Designing a minibinder against a haloarchaeal RNA-binding protein

The target is an RNA-binding protein from an unclassified member of the Halobacteriales, possibly just one domain of it. The site combines a largely hydrophobic helix face near the C-terminus with a neighbouring patch of strands and a short helix.

Target sequence: MTDLPADHPSVRSVRTHLERFGPGLRLLAPAADGDAFETGTVVRVLLDGTVRHARAREATDGAPFFPGVYDTPDLARDPSSAADGATDRLATWADERDLTAGDPVLVDVLSVGERYGLRDSGESVTYRQRRERDDDLADIARTLDG

Starting binder, 88 residues: SLSSEERREEEERLLRMIYFKLSFLREGVNEPENYPYIEFYDIVQGILELMRKIPGNPAMKQIKKDLKEDILLYLAAKEELERRKAQQ

This is the structural model for those sequences.
Amino acid sequence: MTDLPADHPSVRSVRTHLERFGPGLRLLAPAADGDAFETGTVVRVLLDGTVRHARAREATDGAPFFPGVYDTPDLARDPSSAADGATDRLATWADERDLTAGDPVLVDVLSVGERYGLRDSGESVTYRQRRERDDDLADIARTLDG
Amino acid sequence: SLSSEERREEEERLLRMIYFKLSFLREGVNEPENYPYIEFYDIVQGILELMRKIPGNPAMKQIKKDLKEDILLYLAAKEELERRKAQQ
């Protein structure tokens, strides 16, 4: 297992900020950093070492944002699908750090369109690199013959 | 431990979850540009995990067939997208 510190040269850190968004918060990136995000897809977001999920969207001015961070890909795609309402882990994470609307958050781009880490601007974070799944989709399809 | 009735209810719930996740795979087949490989892969793994909880259910044969078909269609659609990008 290889550790990857957030200040490693291979890690691009995007300076974002929290913003009020409906009943909660969103994480808004500058439009100039749009190439670091793929809108419309669900990505992995690491909060305190735990894998969560978010679906990036685009604001009217073209700036990418995360409207919330959720426990599963299904909830990230449609948070209203939860019977009791999906828990927004971004809001919980921010509250634990006394962060509010207007406060900066660093987004560490670990893999564009796939993996991101969130930290407050003064926080040092080391990401643990784990091997991805061994099987690929083609292998899985072959095993489904039965 | 669950009663026979509770087991049937749980199996039906797990099947609904499998079908719900399969609907996202269908979106990936139809809109491959919006489904990175890792996202599609994670949904497939989630379906496989649920299937392991109900291995004797009669729907498993059809679910395996549908899952295999969606994977192969997605891979073909993704390959075509990469081919078009390479021509740009």
């Amino acid at each position: 297992m290889t550790d990857l510190p957030a200040d490693h040269p291979s890690v691009r850190s995007v300076r974002t900020h929290l913003e009020r968004f409906g009943p909660g918060l969103r994480l808004l990136a500058p439009a100039a950093d749009g190439d670091a995000f793929e809108t419309g897809t669900v990505v992995r977001v690491l909060l305190d070492g735990t894998v969560r999920h978010a679906r990036a969207r685009e604001a009217t001015d073209g700036a990418p944002f995360f409207p919330g961070v959720y426990d599963t890909p299904d909830l990230a795609r449609d948070p209203s699908s939860a019977a009791d309402g999906a828990t927004d882990r971004l809001a919980t994470w921010a509250d634990e750090r006394d962060l509010t609307a207007g406060d900066p958050v660093l987004v560490d781009v670990l893999s564009v369109g796939e993996r991101y880490g969130l930290r407050d601007s003064g926080e040092s974070v080391t990401y643990r690199q784990r091997r991805e799944r061994d099987d690929d989709l083609a292998d899985i399809a072959r095993t489904l013959d039965g | 431990s669950l009663s026979s009735e509770e087991r049937r209810e749980e199996e039906e719930r797990l099947l609904r979850m499998i079908y719900f996740k399969l609907s996202f795979l269908r979106e990936g087949v139809n809109e491959p540009e919006n489904y990175p490989y890792i996202e599609f892969y994670d949904i497939v793994q989630g379906i496989l995990e649920l299937m392991r909880k109900i291995p004797g259910n009669p729907a498993m044969k059809q679910i395996k067939k549908d899952l295999k078909e969606d994977i192969l269609l997605y891979l073909a659609a993704k390959e075509e997208l990469e081919r078009r990008k390479a021509q740009q």

All structures and outcomes here come from computation, and none has been checked by experiment.

Initially, the binder's second and third helices cover the target's Leu137, Ile140, Ala141 and Leu144, while the binder's Asp42 forms a salt bridge with the target's Arg44. Each trial makes its swaps in the running best, at first the starting binder, and is compared with it.

The first trial puts tyrosine in place of Ile38, which has no steady contact in the second helix. Predicted binding is essentially unchanged. The pose shifts and the ring meets the target's Arg44 and Glu114, but to no evident benefit, so isoleucine stays.

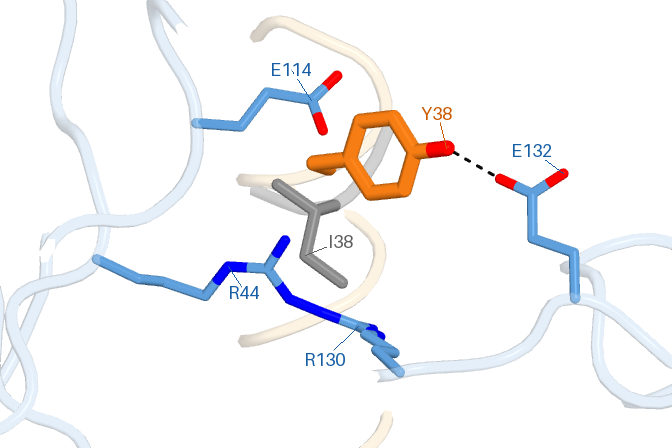
Tyrosine (orange) in place of Ile38 (gray), with target residues in blue, including Arg44 and Glu114. Only one of the repeated predictions is pictured each time, with dashes for its possible hydrogen bonds; the text goes by what most predictions agree on, which may be fewer bonds.

Next come glutamate in place of Met17 and Ala76, asparagine in place of Tyr19, and lysine in place of the loop residue Pro36. None of the old residues steadily touches the target. The predicted gain is large, and all four are carried forward. In a shifted pose, Lys36 pairs with the target's Glu38 and rests on Glu114, while the binder's Tyr37 gains contacts. Only the lysine reaches the target, and its charge suits those acids, but the credit belongs to the set.

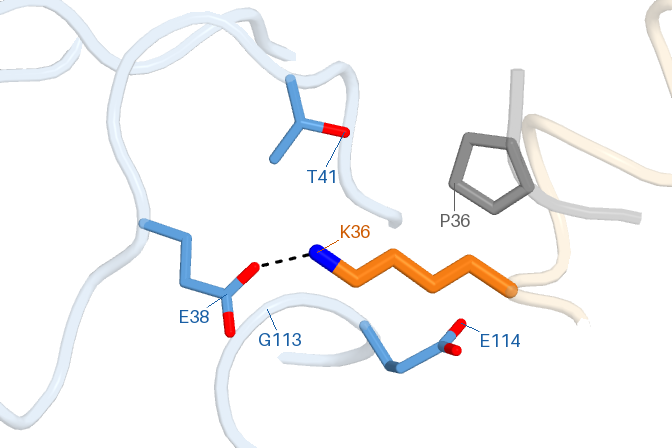
Lysine in place of Pro36, with the target's Glu38 and Glu114.

The following trial has methionine in place of Leu2, tyrosine in place of Gly46 and arginine in place of Lys65, again positions without steady contacts. Predicted binding is improved, making this the running best. Tyr46 packs on the target's Thr72, and Arg65 on its Gly146. The pose moves again: Lys36 leaves its acidic partners, while the binder's Lys21 engages the target's Thr72 and Asp74. The wider footprint may explain the gain.

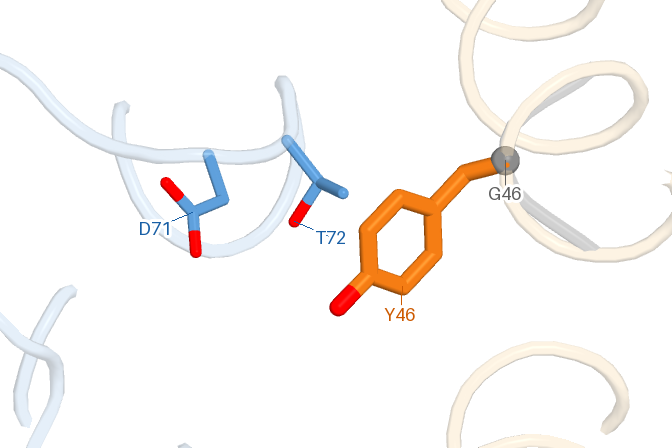
Tyrosine in place of Gly46 near the target's Asp71 and Thr72, with the old binder overlaid on the new pose.

Then we have tryptophan in place of Gln45, lysine in place of Arg65, and glycine in place of both Ile71 and Leu72. Gln45 grazes the target's Ile140, Arg65 touches Gly146, and the other two share Ala141, with Ile71 also covering Leu137 and Ile140. The result is a large predicted loss, with no reliable placement of the binder. Adjacent glycines probably remove hydrophobic packing and loosen the third helix.

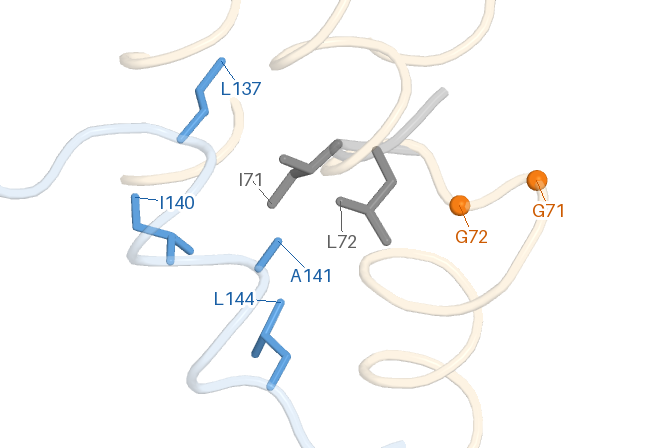
Glycine in place of Ile71 and Leu72, overlaid on the earlier pose by the target's Leu137, Ile140 and Ala141.

Another trial puts isoleucine in place of Phe20, glutamate in place of Asp42 and methionine in place of Tyr46. Phe20 touches the target's Ser81 and Tyr46 its Thr72, while Asp42 holds Arg44, hydrogen-bonds to His53 and packs on Pro73. Predicted binding is sharply reduced. The pose shifts, none of the new residues makes steady contact, and the binder's Lys21 loses its hold. Glutamate keeps the charge but may be too long here.

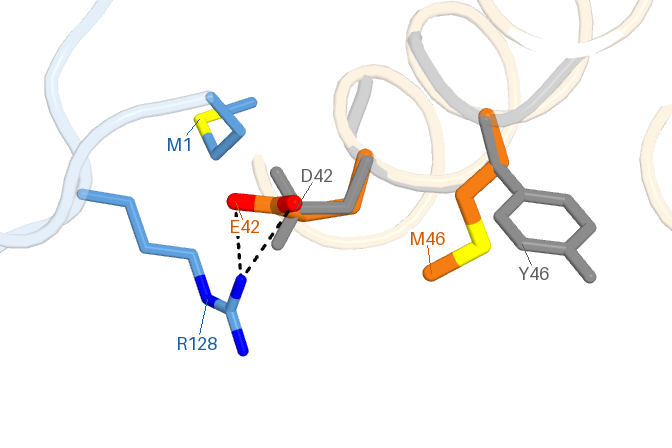
Glutamate in place of Asp42 and methionine in place of Tyr46, with the target's Met1 and Arg128 and the old binder overlaid on the new pose.

Now take arginine in place of Lys36, aspartate in place of Glu39 and glutamate in place of Ile71. Lys36 hydrogen-bonds to the target's Val42 backbone, Glu39 lies on its Val42 and Pro73 and pairs with Arg77, and Ile71 covers the hydrophobic face. A large predicted loss follows, and the binder finds no dependable position. Burying a charge at 71 is the likeliest cause, though the shorter acid at 39 could contribute.

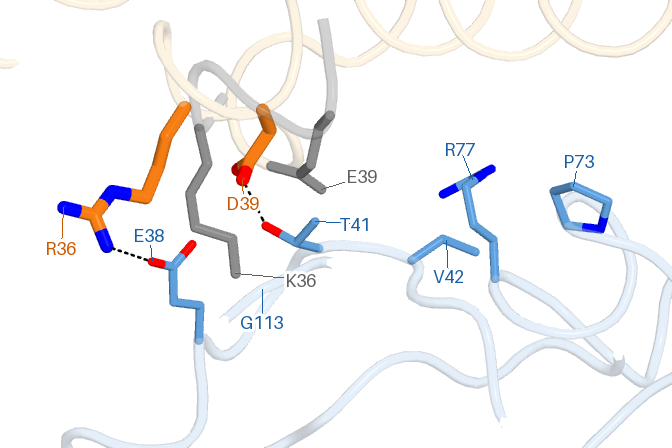
Aspartate in place of Glu39 and arginine in place of Lys36, with the target's Val42, Pro73 and Arg77.

The next set is arginine in place of Lys21, leucine in place of Phe24 and valine in place of Leu67. On the target, Lys21 hydrogen-bonds to Thr72 and forms a salt bridge with Asp74, Phe24 packs on Asp74, and Leu67 on Leu144. Predicted binding is greatly reduced. Only the Thr72 contacts disappear, so the contacts explain little of the drop. The smaller side chains at 24 and 67 may pack less fully.

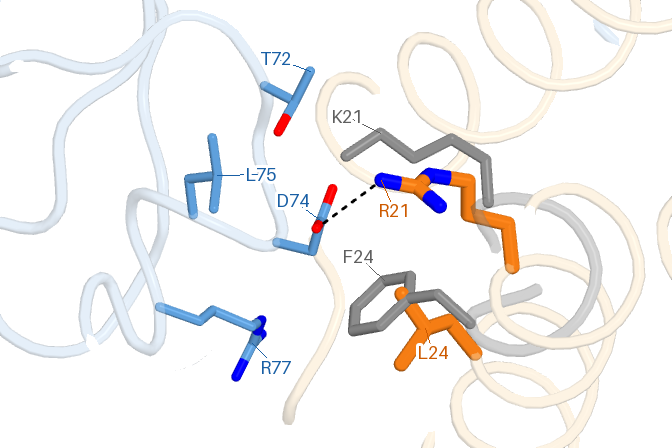
Arginine in place of Lys21 and leucine in place of Phe24, with the target's Thr72 and Asp74.

Four swaps follow: leucine in place of Lys21, asparagine in place of Ile38, lysine in place of Tyr41 and tyrosine in place of Lys68. On the target, Lys21 holds Thr72 and Asp74, Ile38 now touches Arg44, and Lys68 lies across Ala141 and Leu144. Tyr41 covers Asp136, Leu137 and Ile140 and hydrogen-bonds to the Asp135 backbone. The predicted loss is large, leaving no credible pose. Giving up a salt bridge and an aromatic anchor together is probably too much.

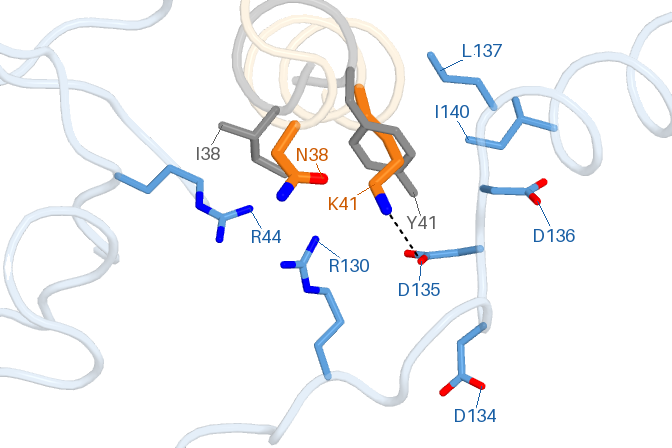
Lysine in place of Tyr41 and asparagine in place of Ile38, with the target's Arg44, Leu137 and Ile140.

One trial puts only arginine in place of Asp42, the partner of the target's Arg44, His53 and Pro73. Predicted binding is heavily reduced, and the binder no longer docks convincingly. A bulky positive group facing the target's Arg44 presumably turns attraction into repulsion.

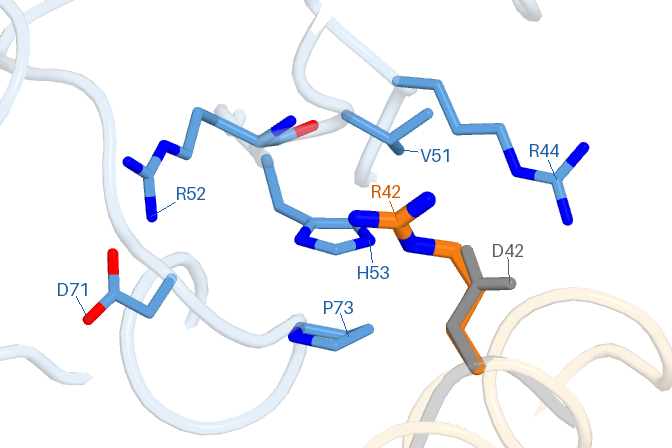
Arginine in place of Asp42, overlaid on the earlier pose by the target's Arg44, His53 and Pro73.

Next are lysine in place of Glu31, proline in place of Lys36, arginine in place of Tyr37 and glutamate in place of Tyr46. Glu31 has no steady contact, Lys36 bonds to the target's Val42 backbone, and the tyrosines lie on its Leu137 and Thr72 respectively, Tyr37 adding a hydrogen bond to the Leu137 backbone. This brings a large predicted loss and no trustworthy pose. Trading two packing rings for charges seems the likely problem.

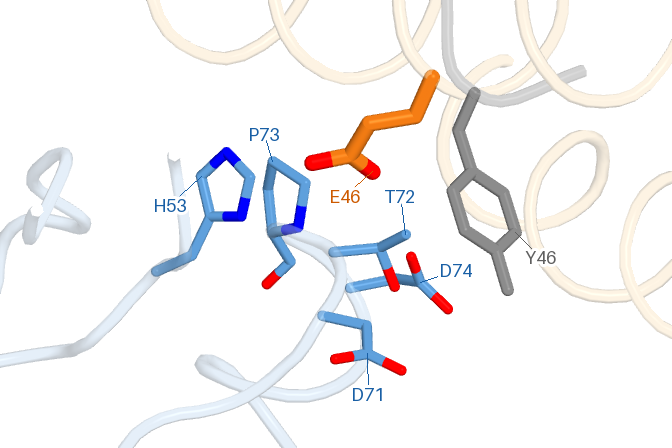
Glutamate in place of Tyr46, overlaid on the earlier pose by the target's Thr72 and Asp74.

In the third helix, a trial puts methionine in place of Arg65, isoleucine in place of Lys68 and glutamate in place of Ile71. Together the old residues span the target from Leu137 to Gly146. Predicted binding is much reduced, with the binder's placement uncertain. Glutamate at 71 is again the suspect, since the hydrophobic surface offers its charge no partner.

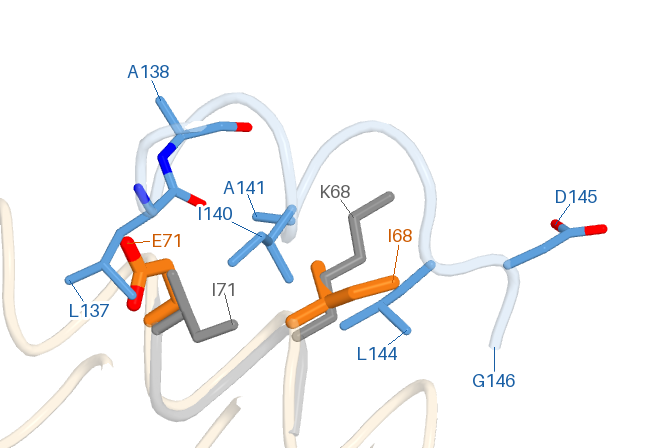
Glutamate in place of Ile71 and isoleucine in place of Lys68, overlaid on the earlier pose by the target's Leu137, Ala141 and Leu144.

Then come arginine in place of Lys21, methionine in place of Glu39 and histidine in place of Tyr46, where the old residues engage the target's Thr72, Asp74 and Arg77, among others. The outcome is a large predicted loss. Met39 still packs on the target's Val42 and Pro73 and His46 on Thr72, but Arg21 makes only glancing contact. The salt bridges to the target's Asp74 and Arg77 both vanish, which could account for it.

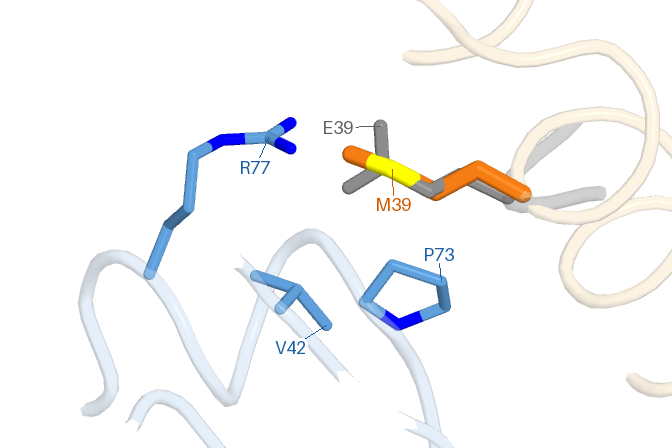
Methionine in place of Glu39, with the target's Val42, Pro73 and Arg77.

Arginine in place of Lys21 is also tried with methionine in place of Phe40 and serine in place of Arg65. The old residues touch the target's Thr72 and Asp74, Leu137, and Gly146, respectively. Predicted binding is about unchanged, and the running best stays. Arg21 keeps its salt bridge, Met40 only brushes the target's Leu137, and Ser65 loses contact, while Lys36 regains the target's Glu38. Arginine at 21 thus seems unlikely to explain the earlier losses alone.

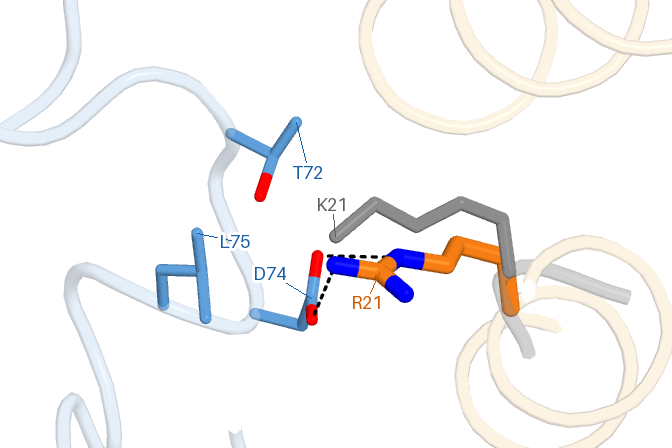
Arginine in place of Lys21, with the target's Thr72, Asp74 and Leu75.

Another combination is tyrosine in place of Asn34, leucine in place of Glu39 and asparagine in place of Tyr46. The target's Arg77 meets both the Asn34 backbone and the Glu39 acid, and its Thr72 meets Tyr46. Predicted binding is strongly reduced. Leu39 keeps the packing, but both links to the target's Arg77 go, and positions 21 and 46 leave its Thr72. As with methionine, packing at 39 apparently cannot substitute for charge, though other swaps cloud both tests.

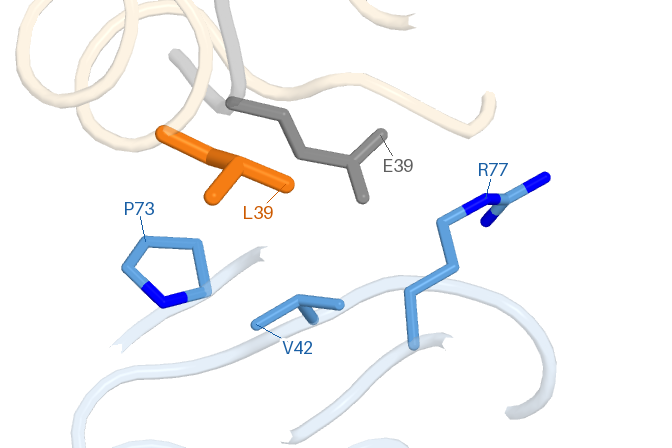
Leucine in place of Glu39, with the target's Val42, Pro73 and Arg77.

A single swap puts asparagine in place of Tyr41, which covers the target's Asp136, Leu137 and Ile140 and bonds to the Asp135 backbone. The predicted loss is large. Asparagine reaches only the target's Leu137, and the binder's Tyr35, Lys36 and Glu39 also lose contacts. The ring probably helps seat that whole stretch.

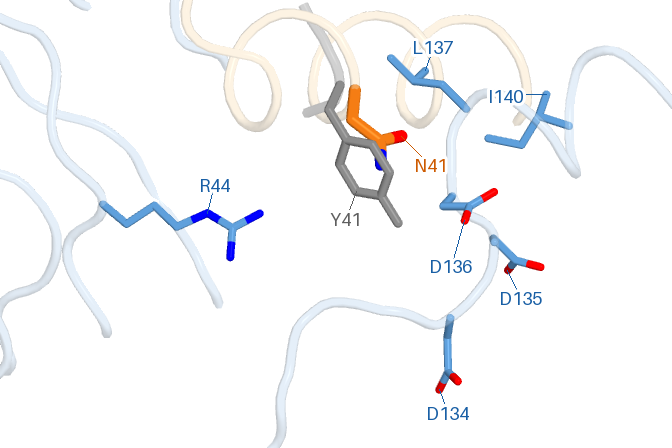
Asparagine in place of Tyr41, with the target's Asp135, Leu137 and Ile140.

In the first helix, valine goes in place of Phe20, which rests on the target's Ser81. There is a predicted gain, and the swap is kept. Valine merely skims the target's Asp74, and the binder's Lys64 leaves the target's Leu144, so the contacts don't explain the result. It does suggest that the similar isoleucine was not the main trouble earlier.

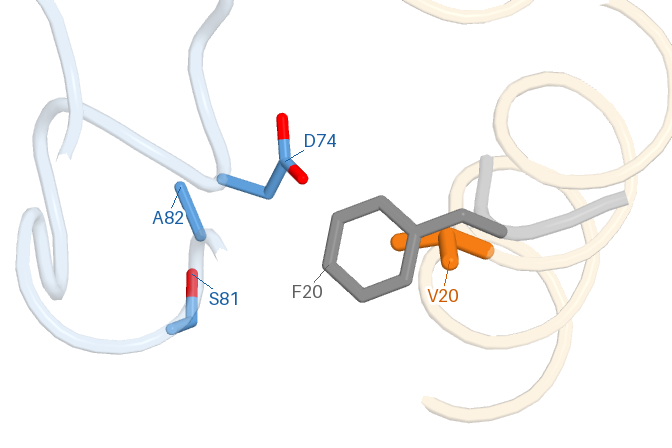
Valine in place of Phe20, with the target's Asp74, Ser81 and Ala82.

Serine then goes in place of Asp42, still engaged with the target's Arg44, His53 and Pro73. Predicted binding is severely reduced, and no convincing pose remains. Serine adds neither bulk nor repulsion, so the missing carboxylate itself probably matters.

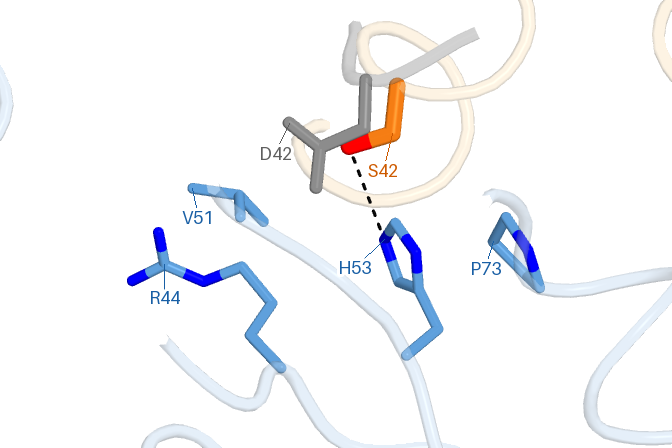
Serine in place of Asp42, with the target's Arg44, His53 and Pro73.

The best design overall is the one with Val20, which also carries Met2, Glu17, Asn19, Lys36, Tyr46, Arg65 and Glu76. Its predicted binding is greatly improved over the start, and its interface is modelled with confidence.

Final binder: SMSSEERREEEERLLREINVKLSFLREGVNEPENYKYIEFYDIVQYILELMRKIPGNPAMKQIKRDLKEDILLYLEAKEELERRKAQQ

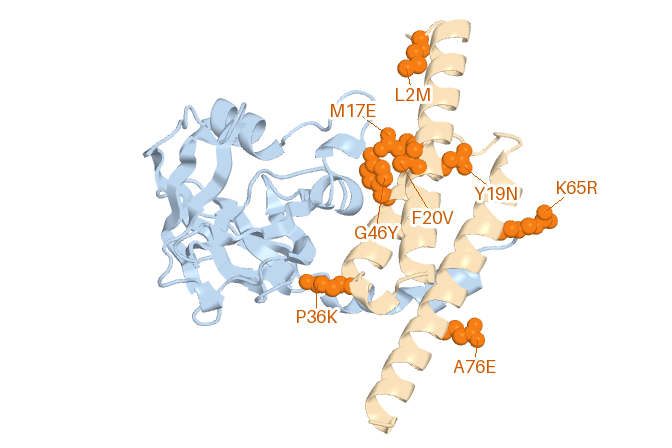
The final complex, with the target pale blue, the binder pale orange and the side chains that differ from the start as orange spheres.

The predictions favor a binder that covers the target's hydrophobic helix and matches the charges beside it. Single swaps support two anchors: a short acid at binder position 42 for the target's Arg44 and His53, and tyrosine at 41 over its Leu137 and Ile140. Combined swaps suggest, less firmly, keeping hydrophobic Ile71 and Leu72 and aromatic Tyr37 against that helix, along with Glu39 for the target's Arg77, a positive side chain at 21 for its Asp74, and Tyr46 on its Thr72. Valine is preferred to phenylalanine at 20. Avoid glycine or charge at 71, a small polar residue at 41, and losing or reversing the charge at 42.